The target is a CheW-like domain-containing protein from Gammaproteobacteria, possibly a single domain of a longer chain.

Target sequence: MSNSSEELYSLLVPIAGARLIVPRVCVAEVTGLGQLHLTEYGPEWLTGSVGWKGREVPLLSFEAVCGNETPDIVSRTRAVIFHGSHPQGGAFFAILSQGLPQLVRINREVVGPDESRDWPADAPILCRIRMVNEYPLVPDLQRLEEMLAMALNHGV

Starting binder, 69 residues: MTEEERIRQFFRNAQIIFILLLFGWDVAAKAMKRRRRRRGEEDEEEDEEELEEIFEEFEELFLEDDERR

Predicted complex (target, then binder):
Amino acid sequence: MSNSSEELYSLLVPIAGARLIVPRVCVAEVTGLGQLHLTEYGPEWLTGSVGWKGREVPLLSFEAVCGNETPDIVSRTRAVIFHGSHPQGGAFFAILSQGLPQLVRINREVVGPDESRDWPADAPILCRIRMVNEYPLVPDLQRLEEMLAMALNHGV
Amino acid sequence: MTEEERIRQFFRNAQIIFILLLFGWDVAAKAMKRRRRRRGEEDEEEDEEELEEIFEEFEELFLEDDERR
């Protein structure tokens, strides 16, 4: 039991060209896009909203937040619903995912921070993790919520 | 602080706690510094103090663990 307490449950969220990694507790649900409402207004990274459990949950593309193109929405595309934490934000927000997130258990003895290269200074990334075969990014979810609150409050 | 504010604070800090548990204090402080730089904030000493507050809140929640009574 003490060895299992050193493992942290996380989700690897596939995005175009990378994977995000988040604590499992931050994620409320992974859902399909059957109730997707695209928006033509506002910043390019604000894809729109997704209907979920009777709510309209704002949906963003992390790729577009980082200055890349929002991927096409196809049959494998998902919305990862996160618990909101911003005092002026909604109860939930969502990030586009290019497939089902994978549950992983991370052991600090076999992973480390990766600082071998930078990422864009304005990208909402806290750090990159060096794992055995990949280098997922820890997104700054708090910053994403700030961006959403600004965009939704200012009508952009 | 209301219970709703406490719950939001938990999710607000969850990723810093995640980094802290995996990589330790220095890496977590660096991550907070990156967050403040993106906001244009310049007070690095607040990052260390905020990290201490986050850790204390985490310990309080873990000790009070509403799931472990």

The site includes a nonpolar stretch around the target's L8, P23, I106 and I129, faced by the binder's first helix, and a polar edge around D140, Q142 and E146, faced by its second. All structures and outcomes here come from computation, not measurement, and real binding may differ. Each mutant is compared with the incumbent, the best design so far.

## Mutant 1

What are R to T at position 12, L to Q at 22 and R to V at 38 likely to do to binding?

Result: Likely diminish it. The binder's T12 and Q22 only graze the target's Q142 and I106, where the old residues nestled. Valine at 38 reaches the target's R143 but cannot keep arginine's salt bridge to D140 or its backbone hydrogen bonds. Any of these losses could matter.

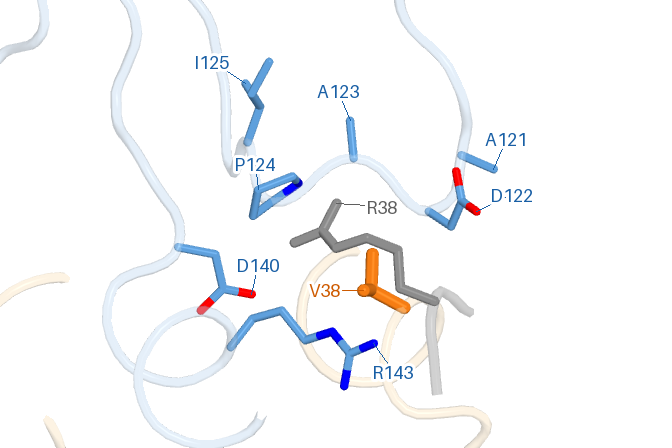
R to V at position 38 near the target's D140 and R143, with the old side chain gray, the new one orange and target residues blue. Dashes in these pictures mark polar contacts in a single prediction; the text follows the consensus of the predictions, so the two can differ.

## Mutant 2

Suppose we introduce L to I at position 21, F to Y at 23, K to A at 30 and R to K at 38. What happens?

Result: Predicted binding decreases. Alanine cannot replace the binder's K30 in its salt bridge with the target's E115, but the mutant has no reliable placement, so contacts cannot settle the cause.

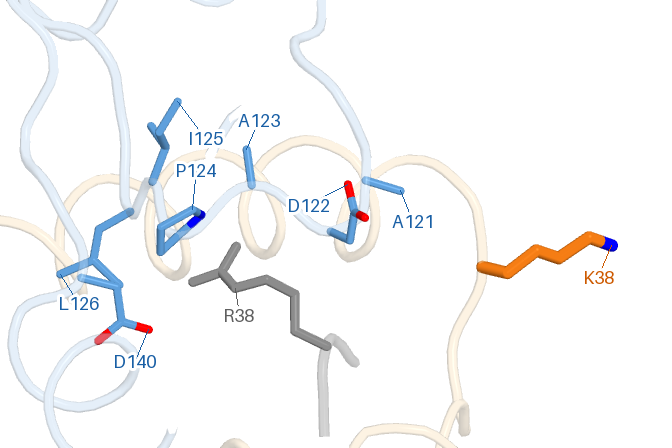
R to K at position 38, overlaid on the earlier pose near the target's A123 and D140.

## Mutant 3

Do R to N at position 12 and R to Y at 39 make this a weaker binder?

Result: Yes, far weaker in the prediction. Both arginines met the target's Q142, and the binder's R39 also paired with E146. Losing positive charge beside this acidic edge may hurt, though the new pose is too uncertain to tell.

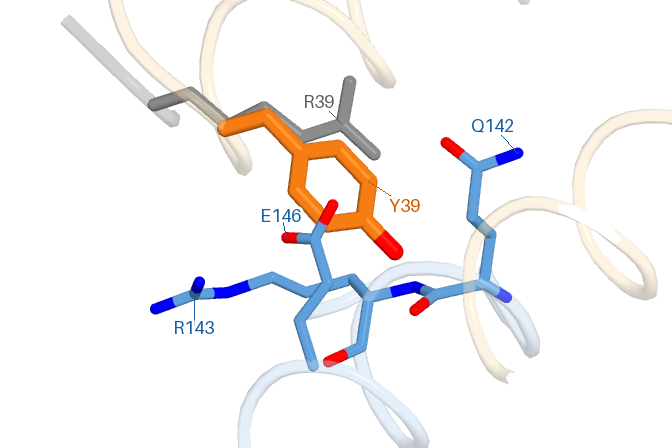
R to Y at position 39, overlaid on the earlier pose near the target's Q142 and E146.

## Mutant 4

What do R to I at position 8, F to V at 10, F to Q at 18 and L to E at 22 do to affinity?

Result: They sharply reduce predicted affinity, and no dependable pose emerges. The binder's F18 and L22 covered the target's L8 and I106, a greasy surface that plausibly rejects polar replacements.

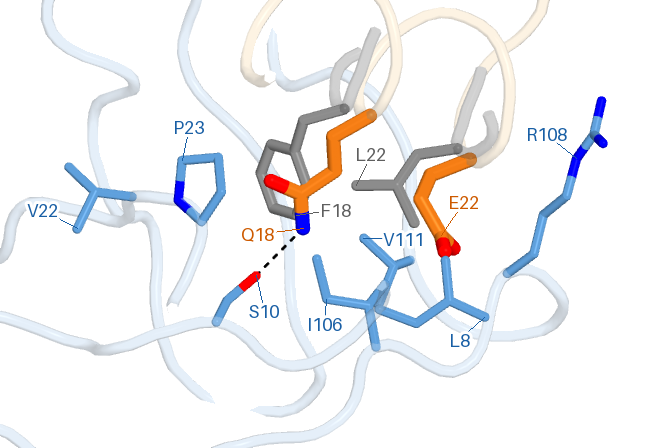
F to Q at position 18 and L to E at 22, near the target's L8, P23 and I106.

## Mutant 5

True or false: F to M at position 18, A to E at 31 and R to Y at 35 would cost some binding.

Result: False; predicted binding is roughly retained, in a shifted pose. Methionine, flexible and nonpolar, keeps the target's L8, P23 and I106 and adds I21 and V22. That may offset the binder's E31 barely meeting the target's L126, and its Y35 lacking arginine's bridge to D140. The incumbent stays.

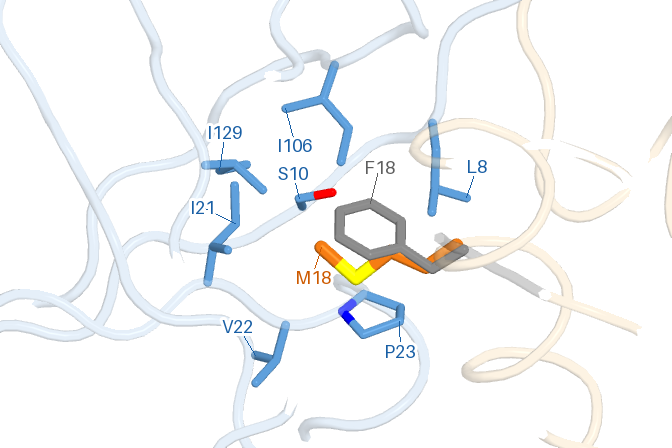
F to M at position 18, among the target's L8, I21, V22 and P23.

## Mutant 6

What is the verdict on F to L at position 23: tighter, looser or the same?

Result: Tighter, by prediction. Leucine keeps the target's G112, P113 and I129 but releases V111, which the binder's L22 picks up. The binder's F18 also gains the target's I21, so the smaller side chain may let its neighbours settle. This becomes the incumbent.

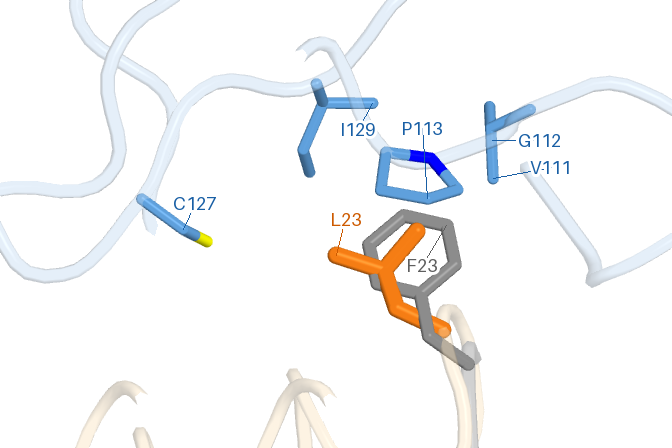
F to L at position 23, beside the target's G112, P113 and I129.

## Mutant 7

What is A to V at position 14 likely to do to binding?

Result: Likely next to nothing. Both side chains merely brush the target's P23 and C26, so the extra bulk seems to find little to grip. Alanine stays.

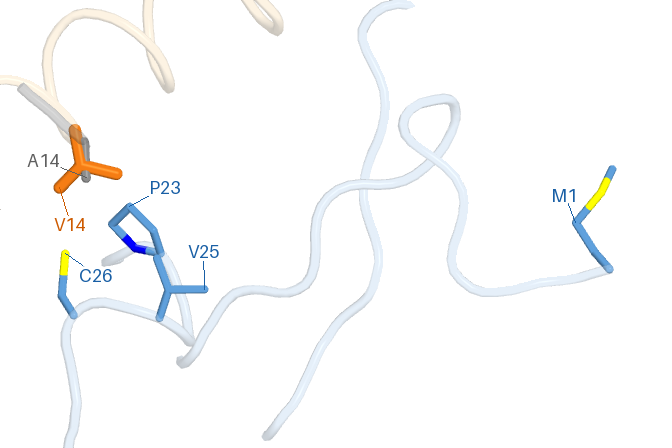
A to V at position 14, near the target's P23, V25 and C26.

## Mutant 8

Suppose we introduce L to H at position 22 and R to Y at 39. What happens?

Result: Predicted binding decreases. Leucine lay against the target's L8, I106, N107 and V111; the more polar histidine keeps only I106. Position 39 makes only glancing contact before and after, making 22 the likelier cause.

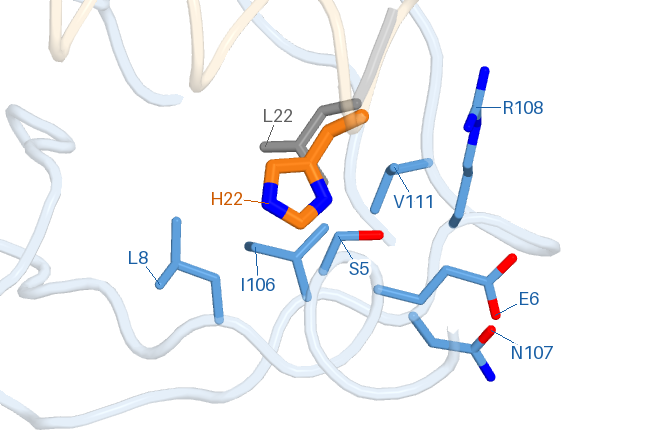
L to H at position 22, near the target's L8, I106 and V111.

## Mutant 9

Do F to L at position 18 and V to F at 27 make this a weaker binder?

Result: Yes, predicted to be weaker. The binder's L18 trades the target's S10 for V138, while its F27 extends to the target's E115. Meanwhile the binder's Q15 loses a hydrogen bond to the target's L141 backbone, perhaps a cost of repacking.

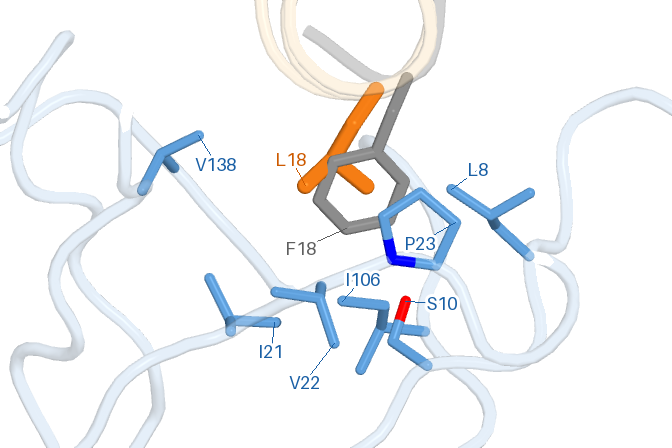
F to L at position 18, among the target's L8, S10, P23 and V138.

## Mutant 10

What do F to Y at position 11, F to L at 18, L to F at 20 and L to M at 22 do to affinity?

Result: They reduce predicted affinity. Position 11 loses the target's C26, 18 loses S10 and I21, 20 loses a backbone hydrogen bond to R108, and 22 loses L8 and V111. The side chains remain largely nonpolar, suggesting that shape matters too.

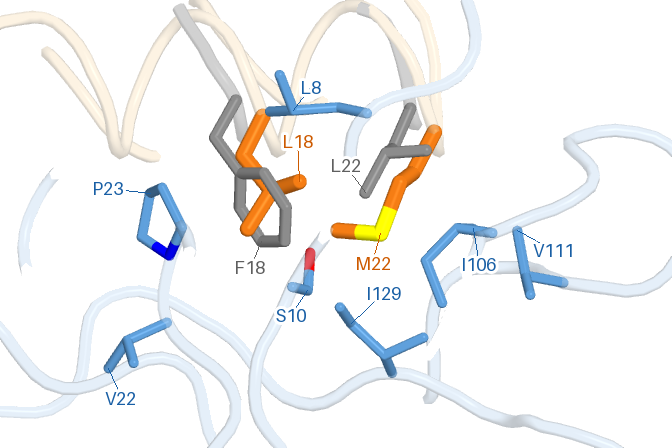
F to L at position 18 and L to M at 22, near the target's L8, P23 and I106.

## Mutant 11

True or false: L to V at position 21, G to L at 24, R to K at 38 and F to W at 58 would cost some binding.

Result: True, much predicted binding is lost, and the pose moves. Position 21 loses its backbone hydrogen bond to the target's R108, while 24 and 58 hold no lasting contact. Lysine at 38 keeps arginine's charge but not its grip on the target's A123 and D140, perhaps for want of arginine's reach and broad hydrogen-bonding head.

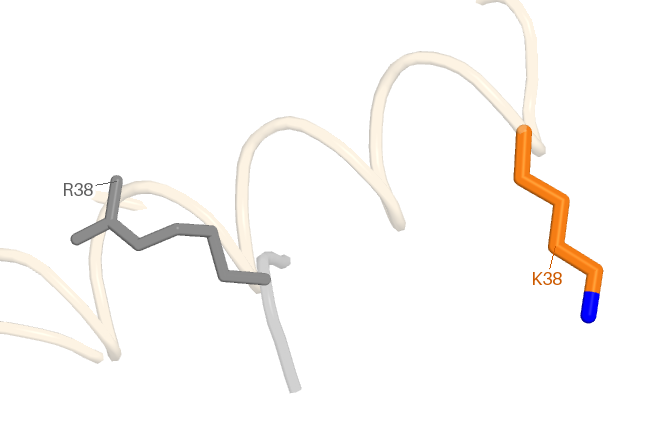
R to K at position 38, with the old binder overlaid on the new pose and no target residue close enough to draw.

## Mutant 12

What is the verdict on I to R at position 7, F to W at 18 and A to V at 31: tighter, looser or the same?

Result: Tighter, by prediction. Tryptophan keeps phenylalanine's partners, spreads to the target's V22, I129 and V138, and hydrogen-bonds to S10, as its broad ring and NH allow. The binder's R7 adds a hydrogen bond to the target's H83, and its V31 reaches C127. All three share the credit and join the incumbent.

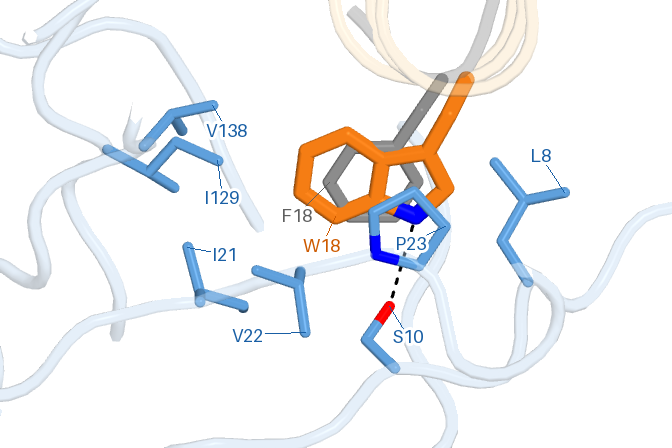
F to W at position 18, among the target's S10, V22, I129 and V138.

## Mutant 13

What are R to Q at position 12 and R to I at 39 likely to do to binding?

Result: Likely diminish it. Glutamine holds the target's S85 but lets go of Q142. Isoleucine can form neither arginine's hydrogen bond to the target's Q142 nor its salt bridge to E146, so this polar edge seems less well served.

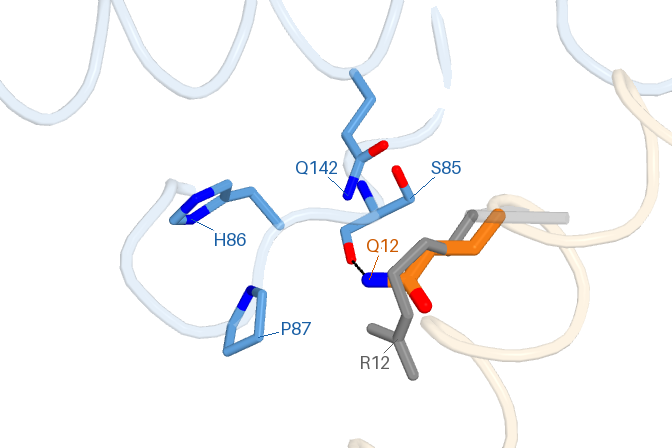
R to Q at position 12, near the target's S85 and Q142.

## Mutant 14

Suppose we introduce F to N at position 11, W to T at 18 and R to H at 39. What happens?

Result: Predicted binding decreases steeply. Small threonine retains only the target's L8 and P23, and asparagine just skims H83. Histidine swaps a salt bridge to the target's E146 for a hydrogen bond. Lost aromatic packing is a plausible cause.

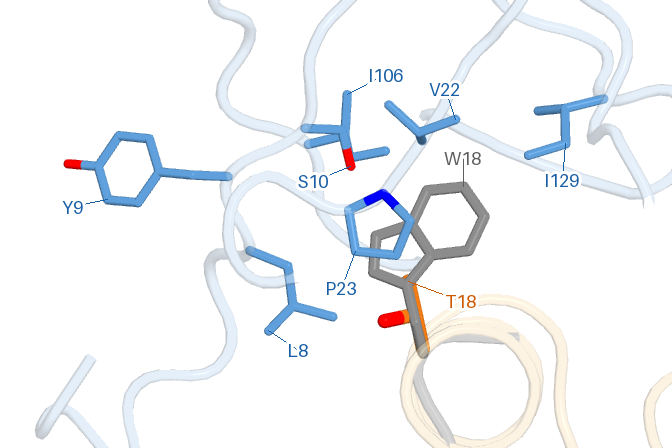
W to T at position 18, near the target's L8, S10 and P23.

## Mutant 15

Do D to A at position 65 and E to R at 67 make this a weaker binder?

Result: No, a far stronger one in the prediction. Neither old residue, in the binder's third helix, held the target. Now A65 rests on the target's V25 and R67 brushes its E6, while the binder's D66 engages the target's L8 and Y9 backbone. Shedding negative charge may help this helix dock. Both changes are kept.

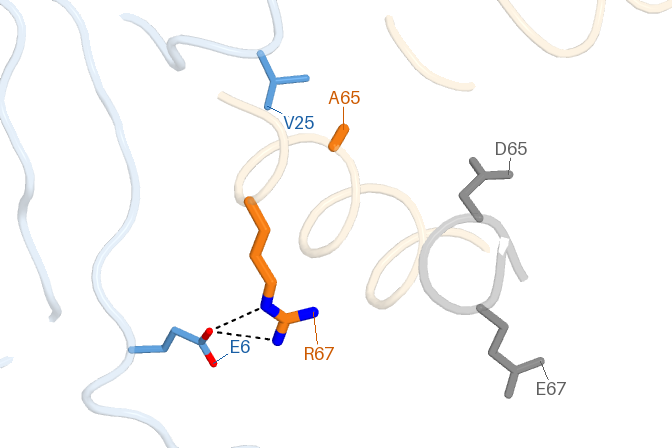
D to A at position 65 and E to R at 67, with the old binder overlaid on the new pose near the target's E6 and V25.

## Mutant 16

What do W to Q at position 18 and V to Y at 31 do to affinity?

Result: They greatly reduce predicted affinity, and the pose shifts. Glutamine still hydrogen-bonds to the target's S10 but abandons L8, I21, I129 and V138, suggesting that the bond cannot replace nonpolar bulk. Tyrosine, trading the target's C127 for D140, may contribute.

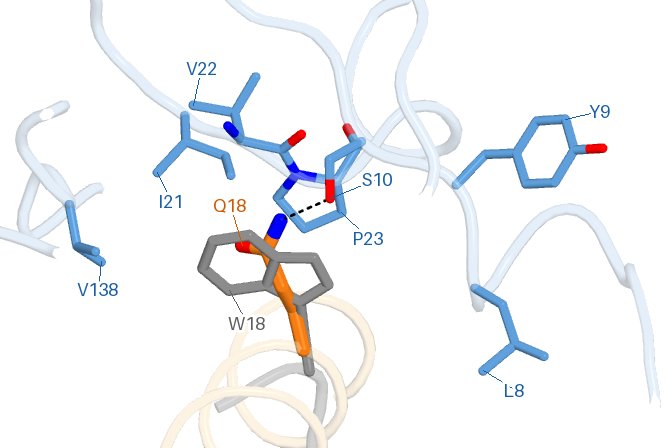
W to Q at position 18, near the target's S10, V22 and P23.

## Mutant 17

True or false: R to F at position 7, Q to T at 15 and L to G at 22 would cost some binding.

Result: True, the predicted loss is large. The binder's Q15 hydrogen-bonded to the backbone of the target's P139 and L141; threonine, apparently too short, rests on L126 instead. Glycine bonds to the target's R108 backbone but has no side chain to cover L8 and I106. Position 7 loses only faint contacts.

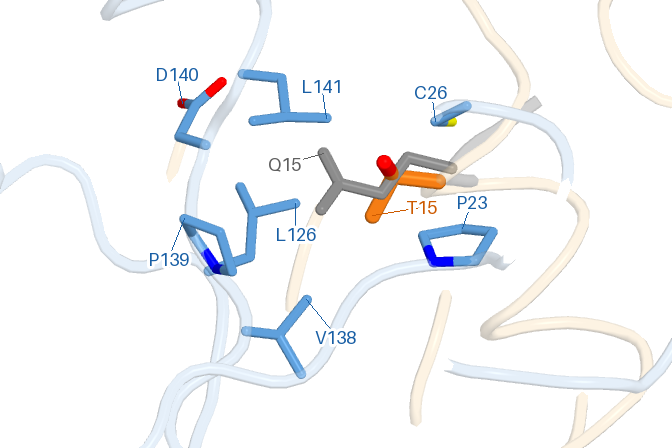
Q to T at position 15, near the target's L126, P139 and L141.

## Mutant 18

What is the verdict on F to L at position 10, L to M at 21, M to V at 32 and R to Q at 69: tighter, looser or the same?

Result: Tighter, by prediction. The binder's R69 sat beside the target's like-charged R24; glutamine hydrogen-bonds to it instead, plausibly relieving repulsion. Position 21 keeps the target's L8, 10 releases V25, and 32 stays clear. No change is isolated, and all four are kept.

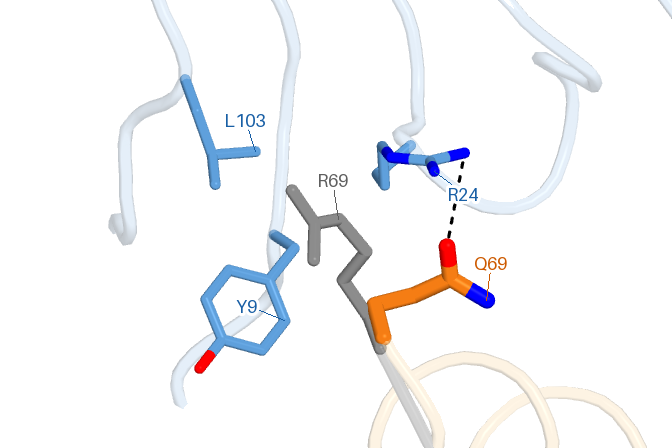
R to Q at position 69, beside the target's Y9 and R24.

## What this target wants

Mutant 18 is the best design overall, with a confidently modelled interface and predicted binding far better than the start's.

Final sequence: MTEEERRRQLFRNAQIIWILMLLGWDVAAKVVKRRRRRRGEEDEEEDEEELEEIFEEFEELFLEADRRQ

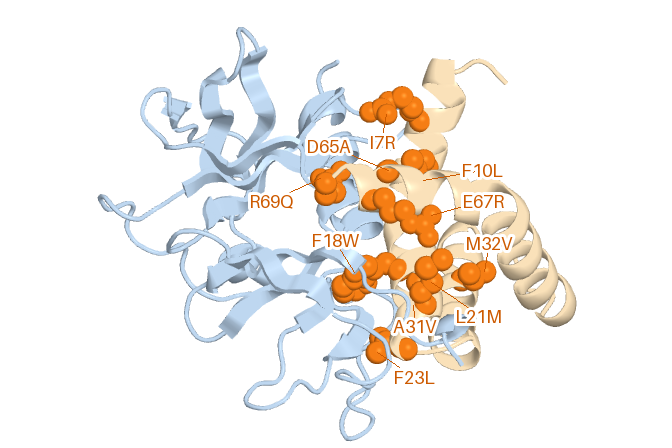
The final complex, target pale blue and binder pale orange, with side chains that differ from the start as orange spheres.

Most changes came in groups, so individual preferences are inferences. In the binder's first helix, the predictions favor a large nonpolar side chain at 18, best of all tryptophan, with leucines at 22 and 23 and phenylalanine at 11. They also favor glutamine at 15, reaching the target's backbone.

Along the polar edge they favor arginine at binder positions 12 and 38, with the binder's R34 and R38 both pairing with the target's D140. Replacing the binder's R39 always accompanied a predicted loss, though it is not among the final contacts. At the binder's tail they favor alanine at 65 against the target's V25, together with arginine at 67, and a neutral hydrogen-bonding residue at 69.

They disfavor small or polar side chains at binder positions 18 and 22, a shorter residue at 15, lysine standing in for arginine at 38, and positive charge beside the target's R24.